Researcher: The binder covers a largely hydrophobic surface of helices and loops on an archaeal UspA domain-containing protein.

The target sequence is MEYRKILVPVDGSQLSDLAFEQALYLSRMNKAKVTVVHVASRITVPYADILGDDLISSISSLNGGVENMGKDILERYRERGKRAGVDIDTRLLVGDVPTEIVRASEDFDLVVMGIHGKEPLSSLFLGNTAKKVTDHCRTHILLVRERTRKTG

The starting design, a 91-residue helical minibinder, is EKDFDAKKAKAKKKGKKAIEQLIENMEQFAKMGKNPEIRKQRENLLELLEKKFEKRVNNSDDDEDEKTRPISSDLKLLIKALRSILESSEQ

The predicted pose of the binder on its target:
């Protein structure tokens, strides 16, 4: 199977940067198009409708800030793709992170993502997002692991 | 006849799942913790949640209130998770 359309979910972490660099490498090998996606998480607090309008407003403000940060993240990747001479697109999605990644993956041949997208849990622990994407995604997935050794 | 215990278990499981998803989403922002606007917004949310939690605990005559009990427990978990995320993100 030839990889011509590669999806790279990113969350602004260093591991997302490694996944993006791996996708750039694959793009040069296969003349593939790279699409970088960021899912701006919708933060919901259970029972917010019971707890009051001030809580709803606070959540809305935070969600807006998260979306703006996501746009900034994608712009940085757009510039990195240009410097690397790789044809990339960027997409901002809003919603449940693994659900939106699985849905977006349907149009792609390969998903390149980190094995976790937040603080490292342990060197072998699969992050919840990566686990859910792997469980439900029909597209091939390349999971990128952080390397902590500089001597090796 | 409806299974009363099954309905309570489903509602409790739904609340627990929503909190787990929120914690997962908030953890994704830990790497963004240097953005002062996001950090301030998270701190404001945490403060507001703590205020809501204290009001619900103080307004409950006891912990036997089915509605108050699940909400208070979920809020306590969320507050703990938010504090952890804020403490782990760089100042």
């Amino acid at each position: 199977m030839e990889y011509r359309k590669i999806l790279v979910p990113v969350d602004g972490s260093q591991l997302s940067d490694l996944a993006f660099e791996q996708a750039l490498y694959l793009s040069r090998m296969n003349k593939a198009k790279v699409t970088v996606v960021h899912v701006a998480s919708r933060i919901t607090v259970p029972y917010a409708d019971i707890l009051g309008d001030d809580l709803i407003s606070s959540i809305s403000s935070l969600n807006g800030g998260v979306e703006n940060m996501g746009k900034d993240i994608l712009e940085r990747y757009r510039e990195r793709g240009k410097r690397a001479g790789v044809d990339i697109d960027t997409r901002l999605l809003v919603g449940d992170v693994p659900t939106e990644i699985v849905r977006a993956s349907e149009d792609f041949d390969l998903v390149v993502m980190g094995i976790h997208g937040k603080e490292p849990l342990s060197s072998l622990f699969l992050g919840n997002t990566a686990k859910k994407v792997t469980d439900h995604c029909r597209t091939h997935i390349l999971l990128v692991r952080e390397r902590t050794r500089k001597t090796g | 006849e409806k299974d009363f215990d099954a309905k309570k278990a489903k509602a409790k499981k739904k609340g627990k799942k929503a909190i787990e998803q929120l914690i997962e989403n908030m953890e994704q922002f830990a790497k963004m913790g240097k953005n002062p606007e996001i950090r301030k917004q998270r701190e404001n949310l945490l403060e507001l949640l703590e205020k809501k939690f204290e009001k619900r605990v103080n307004n409950s005559d006891d912990d036997e209130d089915e509605k108050t009990r699940p909400i208070s427990s979920d809020l306590k978990l969320l507050i703990k998770a938010l504090r952890s995320i804020l403490e782990s993100s760089e100042q």

Modeller: Every structure and outcome here is computed from predicted complexes and their interfaces, with nothing measured. Replacements are always in the binder, and the residues they contact are the target's.

Researcher: Take E24Y, Q28F and F29G in helix 2. E24 bonds to target N128 and K132, Q28 hydrogen-bonds to S41, and F29 lies against S41, I43 and V66.

Modeller: The mutant is predicted to be neutral, so the start remains the incumbent. Y24 meets K118, F28 meets D11 and H38, and G29 only grazes M69. The new rings may offset the lost one.

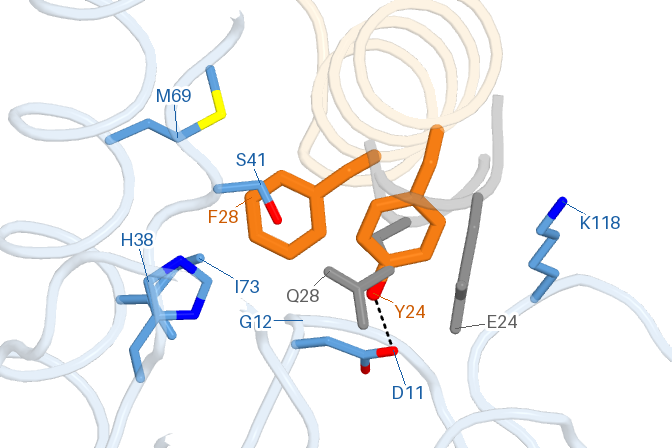
Q28F and E24Y near target D11, H38 and K118, with old side chains gray, new ones orange and target residues blue. Throughout, dashed lines are the polar contacts of just the one model drawn; some don't hold up in repeat predictions, and the text doesn't count them.

Researcher: What about Q21R, E27P and L48F? Q21 brushes target D96, E27 has no lasting partner, and L48 in helix 3 rests on D54 and L55.

Modeller: This ranks far worse, with no reliable placement on the target. Proline could disturb helix 2, or phenylalanine could crowd its site.

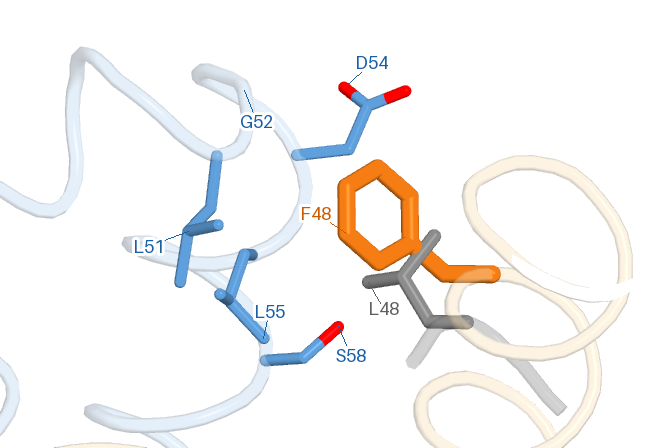
L48F beside target D54, L55 and S58.

Researcher: And K31M, R56L and I71V? K31 contacts target E119, R56 skims I50 and L51, and I71 in helix 4 leans on Y47.

Modeller: It ranks level with the incumbent. M31 meets K118, L56 hardly reaches L51, and V71 touches Y47 and L51, so a smaller hydrophobe seems adequate there.

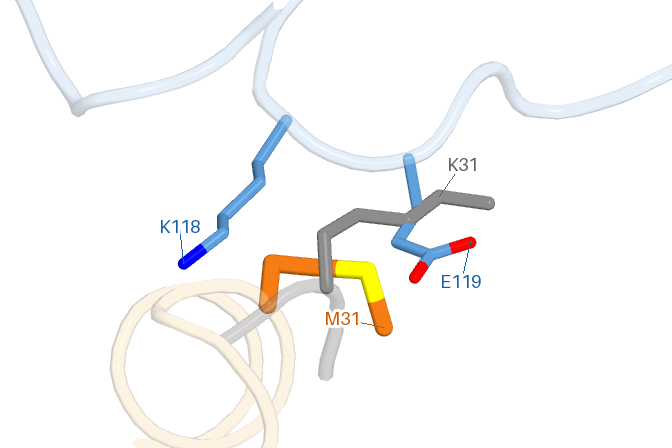
K31M with target K118 and E119.

Researcher: Consider I19S, L48Q and L49F. I19 sits against target P46, L48 against D54 and L55, and L49 against L55.

Modeller: They are predicted to be strongly deleterious, and the binder's position becomes uncertain. Swapping aliphatic side chains for polar or bulky ones probably spoils the hydrophobic fit.

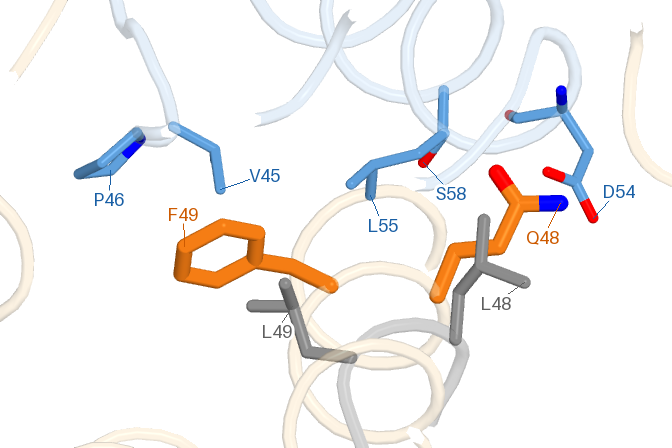
L48Q and L49F near target V45, P46, D54 and L55.

Researcher: How do L45A, K52V and I71V fare? L45 contacts target I59 and I71 contacts Y47. K52 lies along L51, hydrogen-bonds to its backbone and forms a salt bridge with D54.

Modeller: The mutant ranks far worse, without a dependable docking geometry. I71V is tolerated in other company, so suspicion falls on shortening L45 or losing the lysine's bonds.

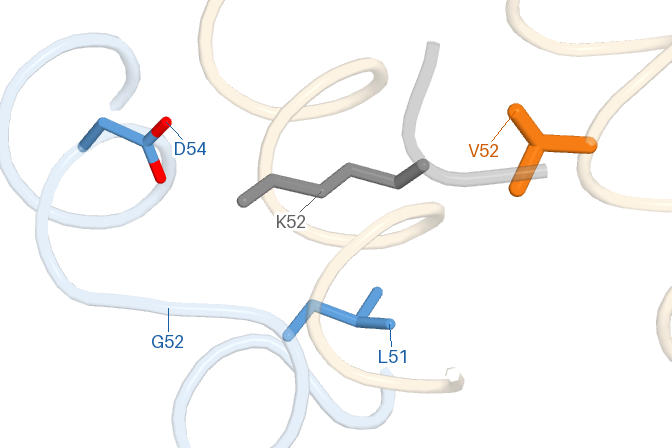
K52V beside target L51, G52 and D54.

Researcher: Suppose L22A, L45R and I71H, where the old residues cover target I43, I59 and Y47, respectively.

Modeller: They are predicted to destabilize the complex severely, and no trustworthy arrangement emerges. Each shrinks a hydrophobic side chain or makes it polar, so any could be responsible.

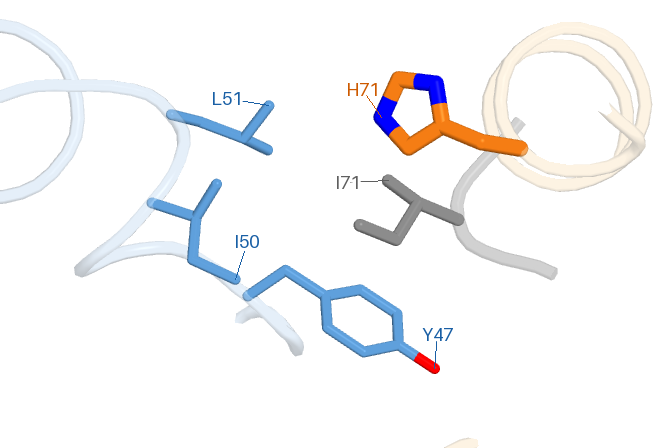
I71H near target Y47, I50 and L51.

Researcher: What of E27F, M32A and K52V? E27 has no steady partner, M32 rests on target M69, and K52 holds L51 and D54.

Modeller: The prediction is strongly deleterious, with the binding mode unresolved. Both K52V mutants fare badly, suggesting that the lysine matters, though neither isolates it.

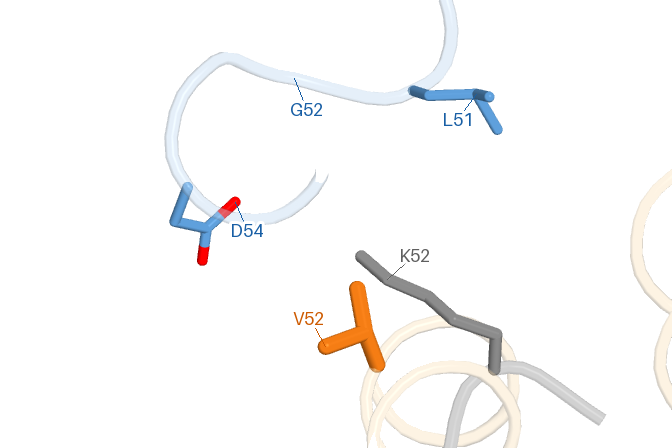
K52V with target L51, G52 and D54.

Researcher: Now E27Q, K31V and D74F. E27 is free of the target, K31 touches E119, and D74 in helix 4 lies against Y47 and hydrogen-bonds to it.

Modeller: The ranking hardly moves. Q27 stays free, V31 brushes D11, and F74 spreads over V45, P46 and Y47. Nonpolar contact may compensate for the hydrogen bond.

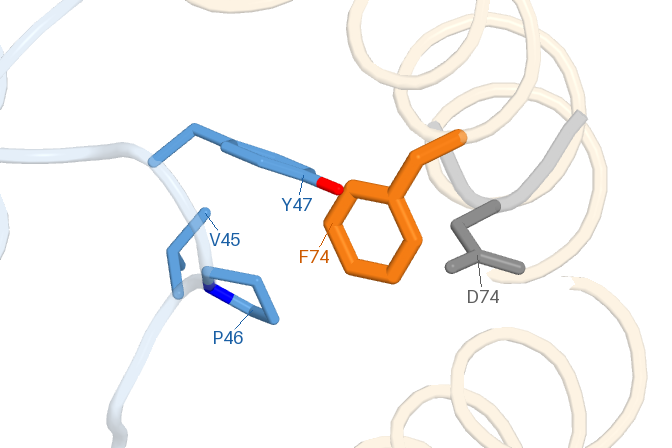
D74F beside target V45, P46 and Y47.

Researcher: And A18G, E24Q and E27D? A18 touches target P46, E24 bonds to N128 and K132, and E27 has no regular contact.

Modeller: These are predicted to be neutral. None of the new residues keeps a steady contact, while binder K52 picks up L55. The E24 salt bridge looks dispensable.

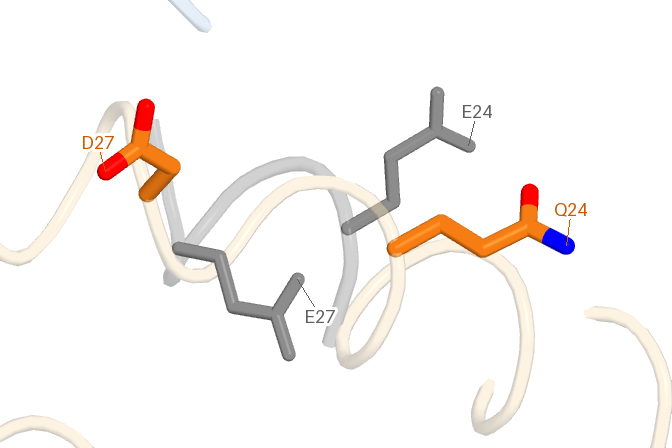
E24Q and E27D, with no target residue close enough to draw.

Researcher: Take E27L, K31R and L48I. E27 is unengaged, K31 meets target E119, and L48 meets D54 and L55.

Modeller: This ties with the incumbent, still the starting design. L27 stays unengaged, R31 meets K118, and I48 keeps both partners. Isoleucine preserves leucine's size and character, which may explain the contrast with the phenylalanine and glutamine mutants.

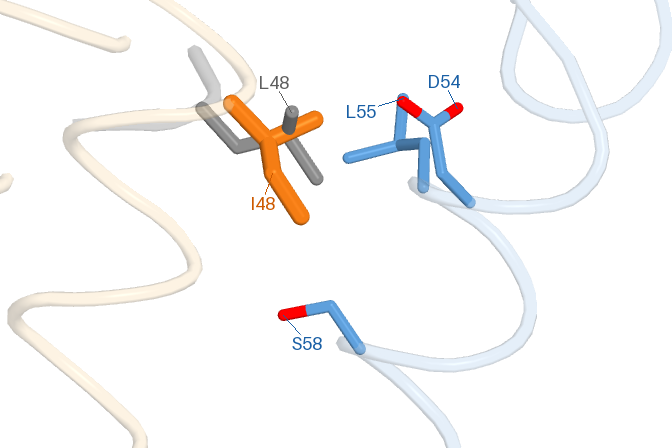
L48I beside target D54, L55 and S58.

Researcher: What about Q28N, K31F and R42T? Q28 hydrogen-bonds to target S41, K31 contacts E119, and R42 in helix 3 lies on L62.

Modeller: The mutant ranks better and becomes the incumbent. F31 settles against G12 and K118, while N28 only skims D11 and S41, and T42 skims L62. Binder E27 gains E119, and L78 gains P46. A ring could suit the exposed backbone at glycine, but the credit cannot be divided.

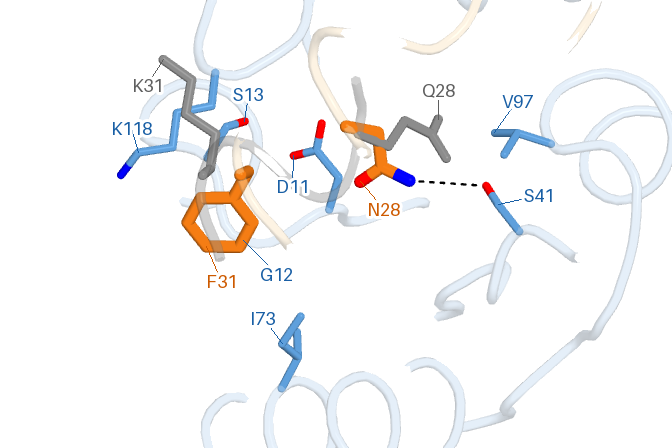
K31F and Q28N near target D11, G12, S41 and K118.

Researcher: From there, consider N25D, E27Y and R56P. N25 grazes target V97 and T129, E27 lies against E119 and P120, and R56 grazes L51.

Modeller: They are predicted to be strongly deleterious. The binder shifts: D25 brushes S41, Y27 keeps E119, and P56 loses touch. Binder L45 gains I59, but D74 loses Y47 and L78 loses P46. Proline may distort helix 3, or aspartate may sit poorly near acidic target residues.

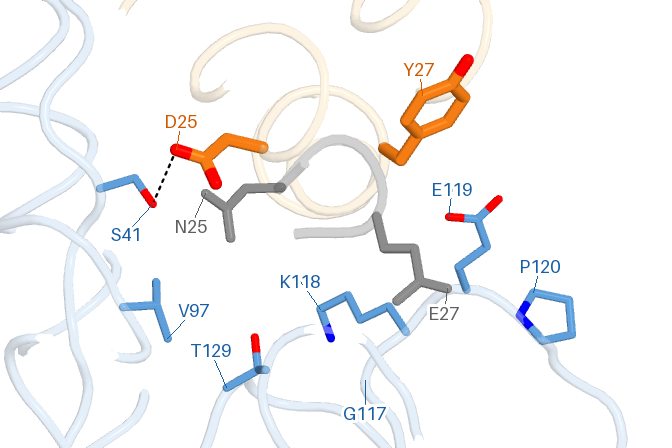
E27Y and N25D near target S41, V97, E119 and P120.

Researcher: How about I19V, E27P and I71M? I19 now lacks a steady partner, E27 contacts target E119 and P120, and I71 contacts Y47.

Modeller: The predicted effect is neutral. V19 stays clear, P27 brushes K118, and M71 covers Y47 and I50. Proline's tolerance here points toward Q21R or L48F in the earlier E27P mutant, although the background differs.

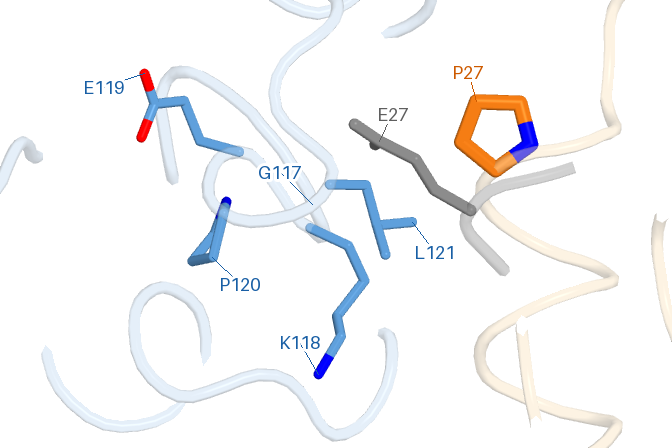
E27P near target K118, E119 and P120.

Researcher: And E24R, F31V and L49I? E24 forms a salt bridge with target K132, F31 rests on G12 and K118, and L49 on L55.

Modeller: It ranks about the same, so the incumbent stays. R24 makes a backbone hydrogen bond with N128 but nears the like-charged K132. V31 hardly reaches D11, and I49 contacts V45 and L55. Binder I19 regains P46, while E27 loses E119. Either F31 is not essential or the gains mask its loss.

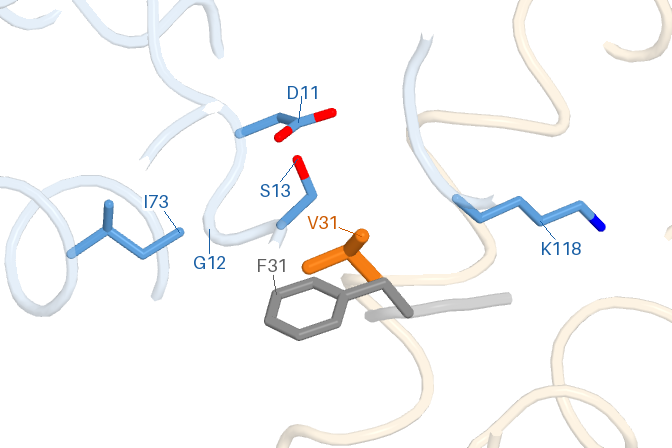
F31V near target D11, G12 and K118.

Researcher: Suppose M32Q, D65S and D74T. M32 lies on target V66 and M69, D65 in helix 4 has no stable contact, and D74 touches and hydrogen-bonds to Y47.

Modeller: Together they are predicted to stabilize the complex, and they carry forward. Q32 keeps both partners and adds a hydrogen bond to the S41 backbone. T74 rests on P46 and Y47, and S65 stays clear. Binder F29 gains target R42, while E27 loses E119. Glutamine plausibly helps by combining methionine's reach with a polar tip.

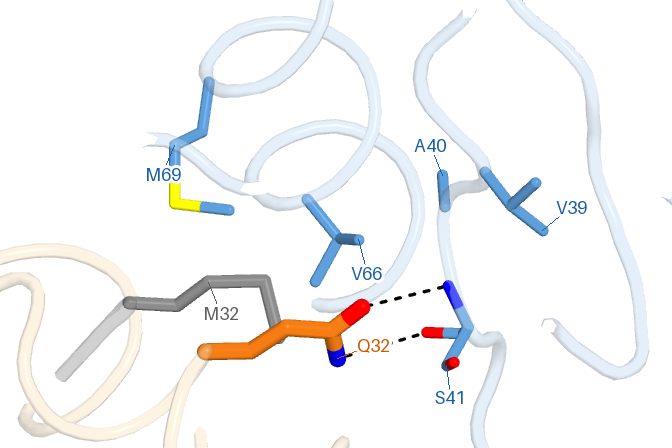
M32Q among target S41, V66 and M69.

Researcher: What about Q21E, R56L and I85V? Neither Q21 nor I85 in helix 4 contacts the target steadily, and R56 just brushes L51.

Modeller: The set is predicted to be beneficial and joins the incumbent. E21 grazes T44, L56 grazes L51, and V85 stays clear, which explains little. Elsewhere, binder N25 and N28 gain hydrogen bonds to the backbones of V97 and V39, although E24 approaches the like-charged D96. The benefit may be indirect.

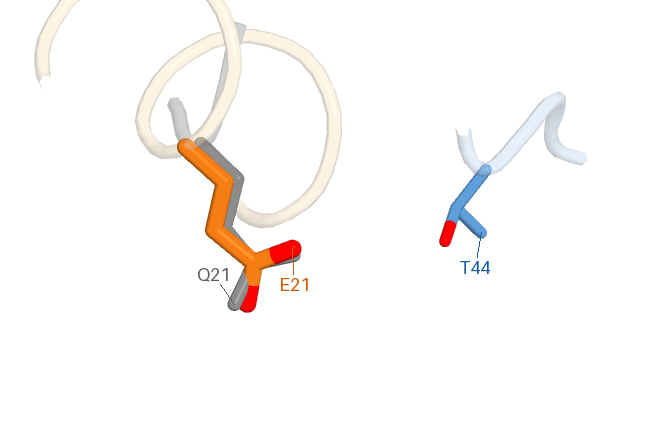
Q21E beside target T44.

Researcher: Which design ranks best overall?

Modeller: That one, which carries Q21E, Q28N, K31F, M32Q, R42T, R56L, D65S, D74T and I85V. It ranks far better than the start and has a confidently predicted interface, though real binding is unknown.

Its sequence is EKDFDAKKAKAKKKGKKAIEELIENMENFAFQGKNPEIRKQTENLLELLEKKFEKLVNNSDDDESEKTRPISSTLKLLIKALRSVLESSEQ

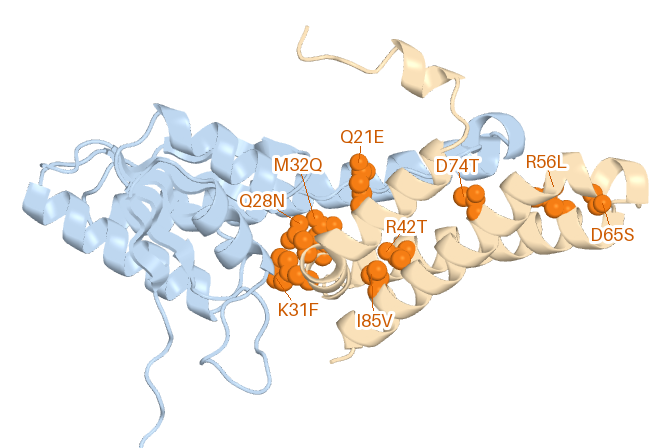
The whole final complex, with the target pale blue, the binder pale orange and side chains that differ from the start as orange spheres.

Researcher: So what does this target want from a binder?

Modeller: The predictions favor hydrophobic cover for its loop from I43 to Y47 and the helical surface beyond. Binder F29, L45 and L82 meet I43, and L78 meets V45. I71 and L75 meet L51, T74 covers P46 and Y47, L48 and L49 meet L55, and I38 meets V66 and M69. Medium aliphatic side chains suit binder positions 48, 49 and 71, and lysine at 52 pairs with target D54.

They also favor neutral amides at binder 25, 28 and 32, which hydrogen-bond to the target backbone at V97, V39 and S41. F31 fits against G12, M69 and I73, though it may be replaceable, and binder 24 and 27 accept varied side chains.

The changes to avoid are shrinking or charging L45, making L48 polar or aromatic, removing K52, and pairing aspartate at 25 with proline at 56. Each warning is an inference from replacements made in groups.